Interviewer: The target is an OmpA/MotB family protein from Hyphomicrobiales, and the binder is a nanobody. All structures and outcomes here are computed by a model, not measured, and residues are numbered straight along each chain.
Target sequence: MFREGSKYPYEATRRLLAKMAPILARLPNRIHVTGHTTGGQRTASTPYSTWNLSADRANVVRHILSEYGVPHDQFFGVTGKADIEPLFPNDPNLIANRRVEILLMAEAPPLPPSLSP
Starting nanobody: QVQLVESGGGLVQAGGSLRLSCAASGRTSSIASMGWFRQAQGKEREFVATISRLVGLTYYTNSVKGRFTISRDDATNTVYLQMNSLKPEDTAIYYCAADRTIVIEFGGFNLGVDYWGQGTQVTVSS

This is the structural model for those sequences.
Amino acid sequence: MFREGSKYPYEATRRLLAKMAPILARLPNRIHVTGHTTGGQRTASTPYSTWNLSADRANVVRHILSEYGVPHDQFFGVTGKADIEPLFPNDPNLIANRRVEILLMAEAPPLPPSLSP
Amino acid sequence: QVQLVESGGGLVQAGGSLRLSCAASGRTSSIASMGWFRQAQGKEREFVATISRLVGLTYYTNSVKGRFTISRDDATNTVYLQMNSLKPEDTAIYYCAADRTIVIEFGGFNLGVDYWGQGTQVTVSS
Repeated sequence: MFREGSKYPYEATRRLLAKMAPILARLPNRIHVTGHTTGGQRTASTPYSTWNLSADRANVVRHILSEYGVPHDQFFGVTGKADIEPLFPNDPNLIANRRVEILLMAEAPPLPPSLSP
Repeated sequence: QVQLVESGGGLVQAGGSLRLSCAASGRTSSIASMGWFRQAQGKEREFVATISRLVGLTYYTNSVKGRFTISRDDATNTVYLQMNSLKPEDTAIYYCAADRTIVIEFGGFNLGVDYWGQGTQVTVSS
């Protein structure tokens, strides 16, 4: 999906997001985009940390989804988690830990009538 | 919030087939992925297959590729696992799993499960 150390997705991933965006846009759920990296991408000598990379990957995904039709108000948030939530904790360098997750938020409960538009 | 109910387990001879079902009920609007895990006696629970709701992406563990097929019916919030060419090593408790996330990384493997079913036993005799 992403080259090691890059926030920009491969073309196949971009095409998947483009197909996904109009489907997401029809759902009542707001969405939260979270990026993750492997532990092997840490570097002590650069200001561009795994926190930056994971957050940037999440935001690039958000941007592509928005570009293909997900409205601004449907996004709940964008989060970088660096390498602190590995999918496979016993192998922190496994490439599958490098991922972007799209969370479908629970629907909000109905507002009281005095607060409804 | 979400309840998962499995069915379709049982005893089958090696080379045979079974079809597992998992029906989701409750607040299912946030379910983005459903799938199956299994746990053989004395082993850790392992991933088997997953399917995303929105675009139908499927992922399989290597030992079941070509033999198992996951599918879904969005109208009933039900997923199926068609298990063909069963082997004795497929014997396990099979758990339905559901998650609120779509993982868009290559591999599609998700261990961060939000909801589990109670499990259904599959026994493959030689």

Interviewer: Round one makes two swaps in the binder: I31->F in the first binding loop, CDR1, and I104->M in the third, CDR3. What happens?

Designer: The pair is predicted to bind worse, so the starting design stays the reference. The model doesn't settle on a reliable docking for either version, so there are no contacts to explain it. Both positions stay greasy, so my inference is that size or shape matters more here than polarity.

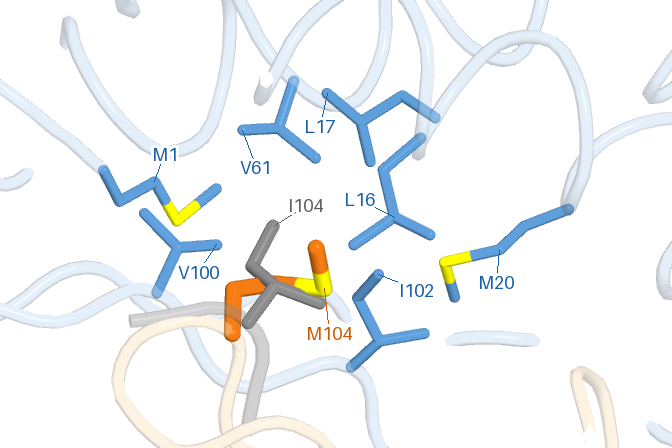
I104->M in close-up, old side chain gray, new one orange, and target residues including M1, L17, M20 and I102 blue. Only one of the repeated predictions is pictured each time, with dashes for its possible hydrogen bonds; the text follows the consensus of the predictions, so the two can differ.

Interviewer: Next, two CDR3 swaps on the same reference: E105->D, which shortens an acidic side chain, and L111->M.

Designer: That one comes out about the same, and the reference is kept. Again there is no dependable pose to read. Both swaps are mild: the negative charge survives at 105 and a greasy side chain survives at 111, which may be why little changes.

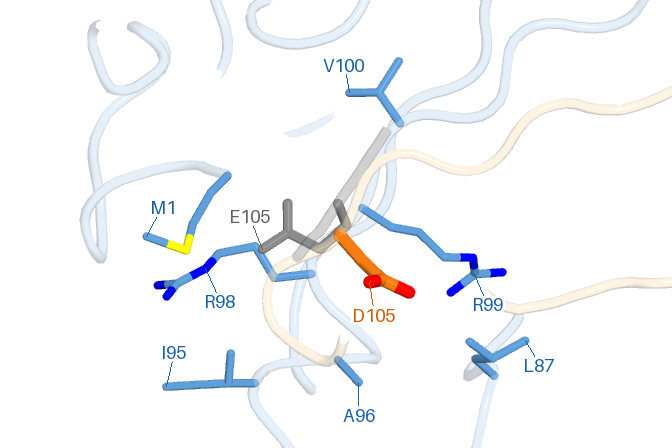
E105->D in close-up, with target residues including A96, R98 and R99.

Interviewer: Now A32->Y in CDR1, together with I102->L in CDR3. One is a big change in size, the other a subtle change in shape.

Designer: Predicted to bind worse, and not carried forward. The contacts are still unresolved. Tyrosine is far bulkier than alanine, so crowding at 32 is a plausible cause, but the leucine at 102 could equally be to blame.

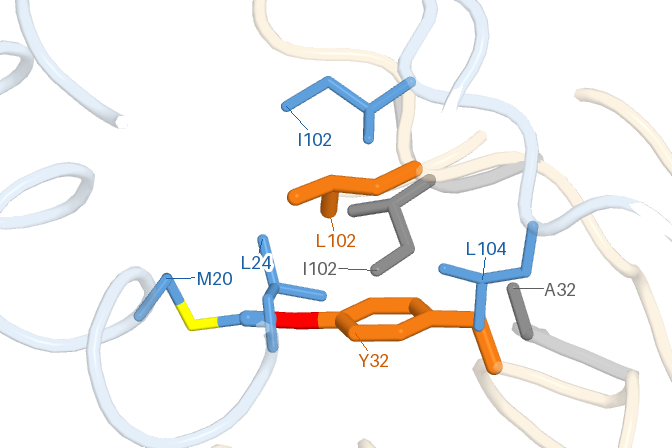
A32->Y and I102->L in close-up, with the target's M20, L24, I102 and L104.

Interviewer: Moving to the second loop, CDR2, this round swaps L54->Q and L57->G. Both leucines go.

Designer: The model expects weaker binding, so the reference holds. Without a trusted pose I can only infer, but glutamine puts a polar group where 54 had a greasy one, and that may cost contact with a hydrophobic surface. The glycine's share can't be separated.

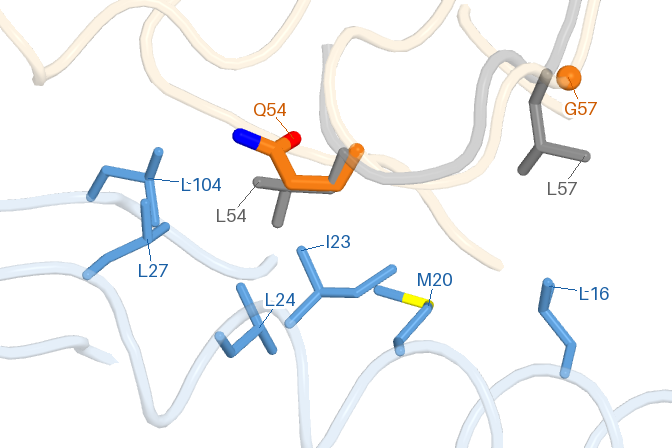
L54->Q and L57->G in close-up, with target residues including L16, M20, I23 and L24.

Interviewer: Back in CDR3, I102->V trims a greasy side chain, and V103->T swaps a methyl group for a hydroxyl.

Designer: No real difference is predicted, and the reference stands. There is no reliable docking here either. Valine keeps the branched, greasy character of isoleucine, and threonine is close to valine in size, so a small effect is unsurprising.

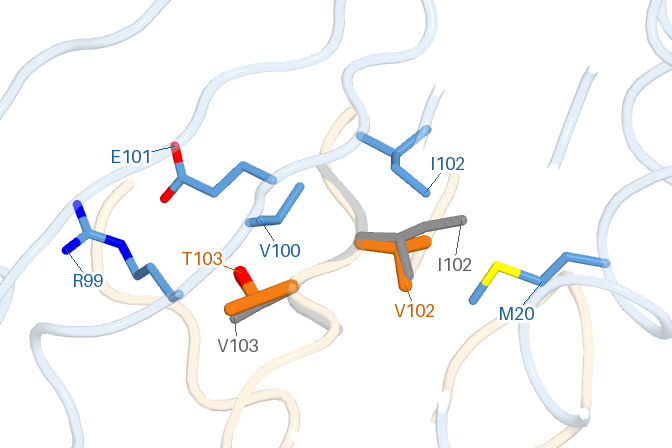
I102->V and V103->T in close-up, with target residues including M20, R99, V100 and I102.

Interviewer: The following round is bolder: E105->W replaces a charge with a large aromatic, and its neighbor F106->Q replaces an aromatic with a polar side chain.

Designer: It still ranks about level with the reference, which is kept. The contacts are unresolved and don't explain it. Either neither swap matters much in this setting, or two opposing effects cancel.

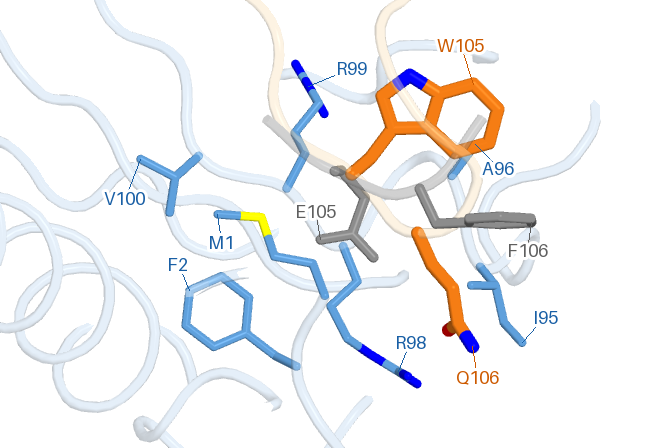
E105->W and F106->Q in close-up, with target residues including M1, I95, R98 and R99.

Interviewer: Three swaps at once now: S30->D in CDR1, plus I104->A and F109->L in CDR3.

Designer: This set is predicted to bind worse and is dropped. No pose is trustworthy enough to assign the loss. Alanine offers much less greasy surface than isoleucine, which is one likely contributor, though the new charge at 30 and the lost aromatic at 109 are also candidates.

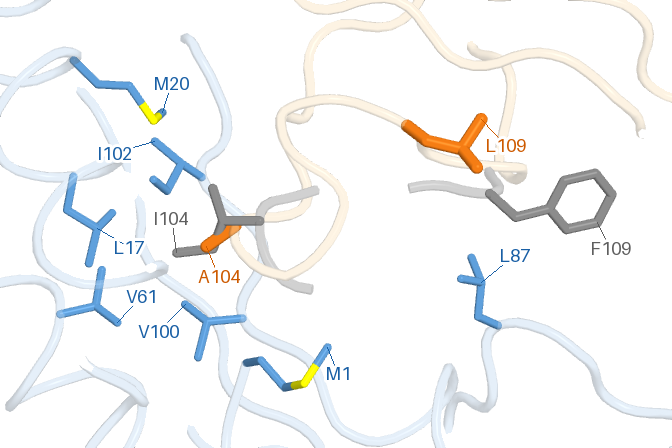
I104->A and F109->L in close-up, with target residues including M1, L17, L87 and I102.

Interviewer: I104->A returns, this time with L111->V, also in CDR3.

Designer: Worse again by prediction, so the reference is unchanged. The interface remains unresolved. Alanine at 104 has now appeared in two losing sets with different partners, which fits the idea that this position needs greasy bulk, without proving it.

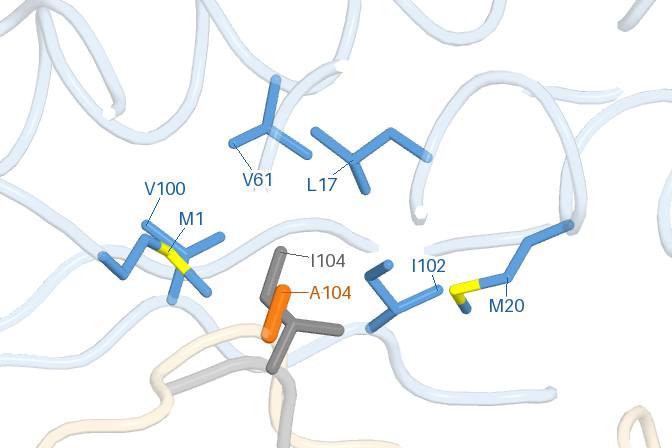
I104->A in close-up, with target residues including M1, L17, M20 and I102.

Interviewer: Another triple in CDR3: T101->F, I102->N and E105->Y. That adds two aromatics and puts a polar amide at 102.

Designer: It is predicted to bind worse, and the reference survives. There are no dependable contacts to compare. Asparagine is polar where isoleucine is greasy, so 102 is a reasonable suspect, but three swaps moved together.

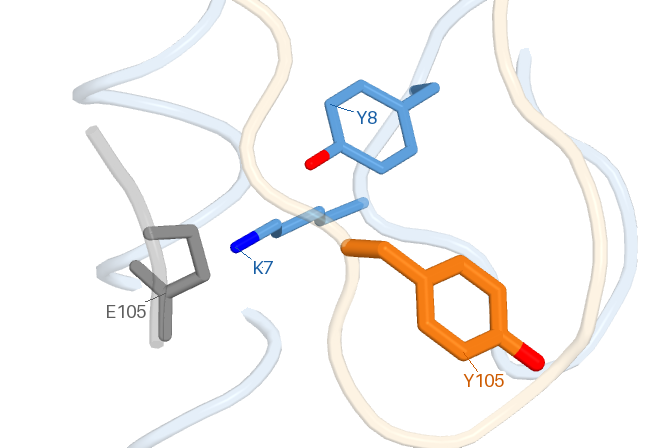
E105->Y in close-up, the old binder laid onto the new pose, with the target's K7 and Y8.

Interviewer: The next round stays in CDR3, with I104->L and E105->T. A greasy side chain changes shape, and an acid becomes a small hydroxyl-bearing residue.

Designer: This pair is predicted to bind better and becomes the new reference. It also gives the first docking clear enough to read. The binder's L104 sits against the target's L17 and I102, and its backbone hydrogen-bonds with the backbone of the target's V100. The side chain of T105 hydrogen-bonds to the target's backbone at A96 and R98. A small polar side chain plausibly suits that spot, but the two swaps can't be credited separately.

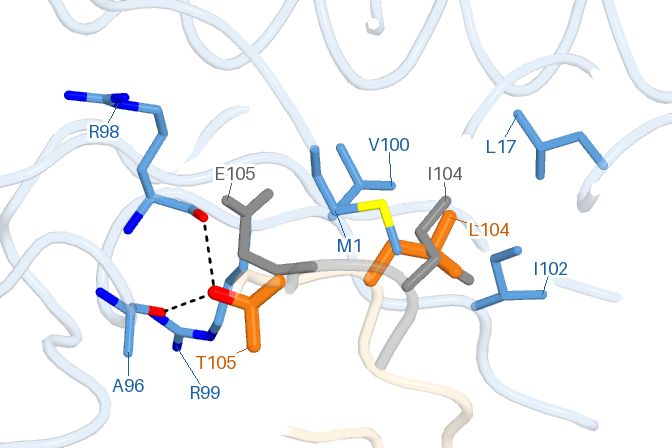
I104->L and E105->T in close-up, with target residues including L17, A96, R98 and V100.

Interviewer: From that reference, S30->T in CDR1 and I102->T in CDR3. What were the originals doing?

Designer: The result is predicted to be far worse, and the reference stays. In it, S30 hydrogen-bonds to the target's N29 and to the backbone of M105, while the binder's I102 rests on M20 and pairs backbone to backbone with the target's own I102. With both swaps the model loses any reliable docking. Threonine is smaller and more polar than isoleucine, so poorer packing against M20 is a likely part of it.

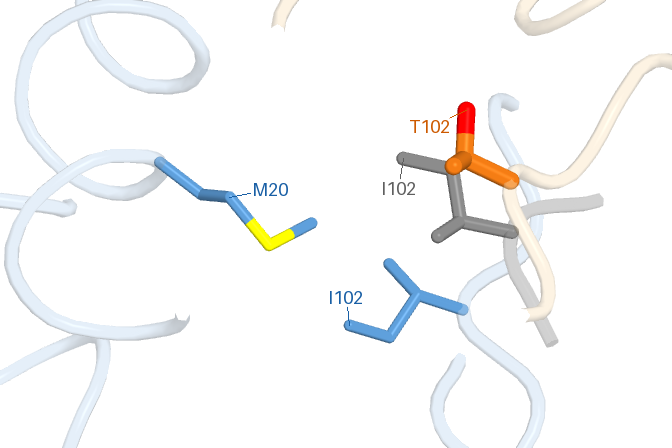
I102->T in close-up, the variant laid onto the earlier design's pose, with the target's M20 and I102.

Interviewer: I102->L gets another try, now alongside T105->F.

Designer: Worse, by prediction, and the reference is retained. The reference has I102 against M20 and T105 hydrogen-bonded to the backbone of A96 and R98; the variant has no dependable pose. Phenylalanine's side chain can't form hydrogen bonds like threonine's, which may explain some of the loss. Leucine at 102 may add to it.

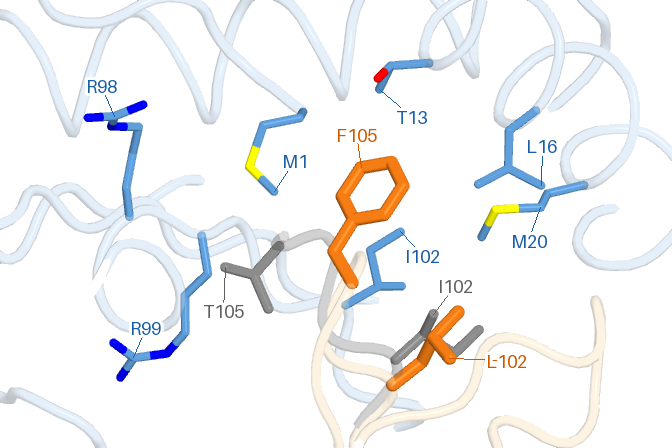
I102->L and T105->F in close-up, with target residues including M20, R98, R99 and I102.

Interviewer: Now L54->I and L57->N in CDR2, with F106->E in CDR3. So one greasy residue is reshaped, and two are made polar.

Designer: The trio is predicted to bind better, and it is the new reference. I54 keeps the old contacts with the target's I23 and L24 and adds M20. N57 gives up L57's contact with L16 and has no steady one of its own. At 106, phenylalanine had leaned on M1, Y10 and I95; glutamate keeps I95, and its side chain hydrogen-bonds to the backbone of M1. That polar contact may help, but no single swap can claim the gain.

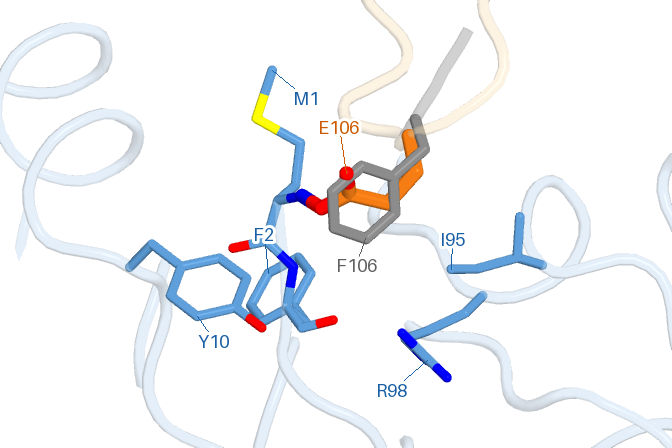
F106->E in close-up, with target residues including M1, Y10, I95 and R98.

Interviewer: On that design, S29->F in CDR1, with T105->D and E106->D in CDR3. Two acids side by side, near the target's arginines.

Designer: It is predicted to bind worse, so the reference stays, even though some contacts are gained. F29 touches P28, N29 and A106, and D106 forms a salt bridge with R98 while keeping its hydrogen bond to M1's backbone. But D105 loses T105's hydrogen bonds to the backbone of A96 and R98, and S30 loses its bond to N29. My inference is that the added charge doesn't make up for the lost hydrogen bonds.

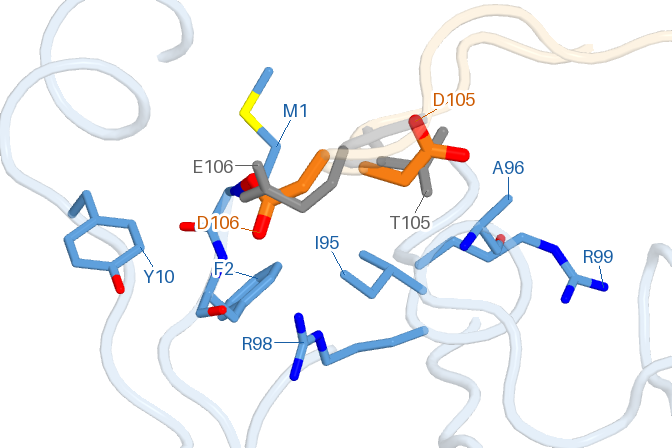
T105->D and E106->D in close-up, with target residues including M1, I95, A96, R98 and R99.

Interviewer: And D99->S with G112->L, at opposite ends of CDR3?

Designer: Predicted to bind far better, and it becomes the reference. Neither D99 nor S99 has a steady contact with the target. G112 had none either, whereas L112 packs against the target's L87 and E101. S30 now meets the target's L104, though it loses its hydrogen bond to N29, and S29 lets go of P28. Leucine's added greasy surface is the likeliest reason, but the serine was never tested alone.

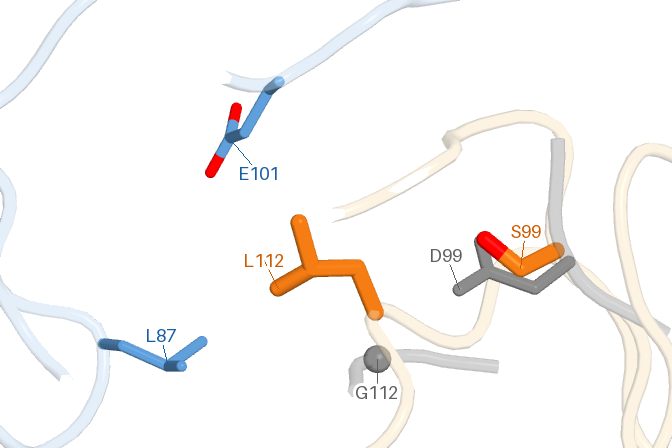
D99->S and G112->L in close-up, with the target's L87 and E101.

Interviewer: So which design ends up best overall?

Designer: The one from that last round, predicted to bind far better than the start, with a moderately confident interface.
Final nanobody: QVQLVESGGGLVQAGGSLRLSCAASGRTSSIASMGWFRQAQGKEREFVATISRIVGNTYYTNSVKGRFTISRDDATNTVYLQMNSLKPEDTAIYYCAASRTIVLTEGGFNLLVDYWGQGTQVTVSS

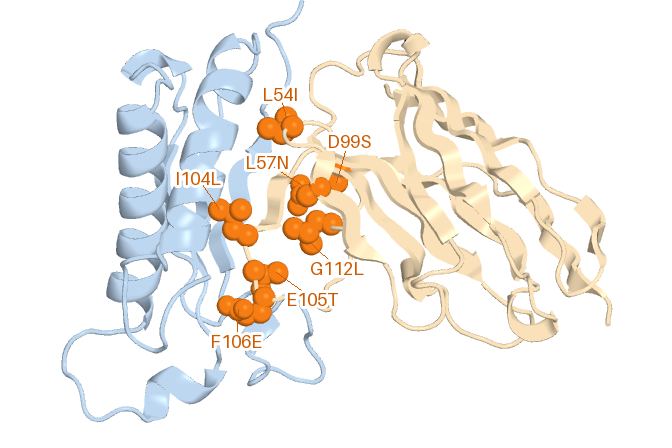
The whole final complex, target pale blue and binder pale orange, with the side chains that differ from the start as orange spheres.

Interviewer: What does this target want from a binder, then?

Designer: The predictions favor a CDR3 that runs along the target's strand from R99 to L104. Binder residues R100, I102 and L104 pair with it backbone to backbone. At 102 they favor a branched, greasy side chain against M20: isoleucine stays, valine looks neutral, and sets with leucine, asparagine or threonine all fall behind. At 104, leucine sits in the best designs, while sets with alanine or methionine lose.

At 105, a small hydroxyl side chain reaches the backbone of A96 and R98; phenylalanine and aspartate there both appear in losing sets. At 106, glutamate reaches M1's backbone, and a shorter acid isn't clearly an improvement. At 112, a greasy side chain can cover L87.

In CDR2, 54 and 55 should stay greasy, to meet M20, I23 and L24 on the helix side, with K19 also near 55. In CDR1, a small residue at 32 fits beside the target's L104. What to avoid is polarity at 102 or 54, lost bulk at 104, and trading T105's hydrogen bonds for charge or an aromatic ring. Most of these swaps came in groups, so each lesson is a lead to test singly.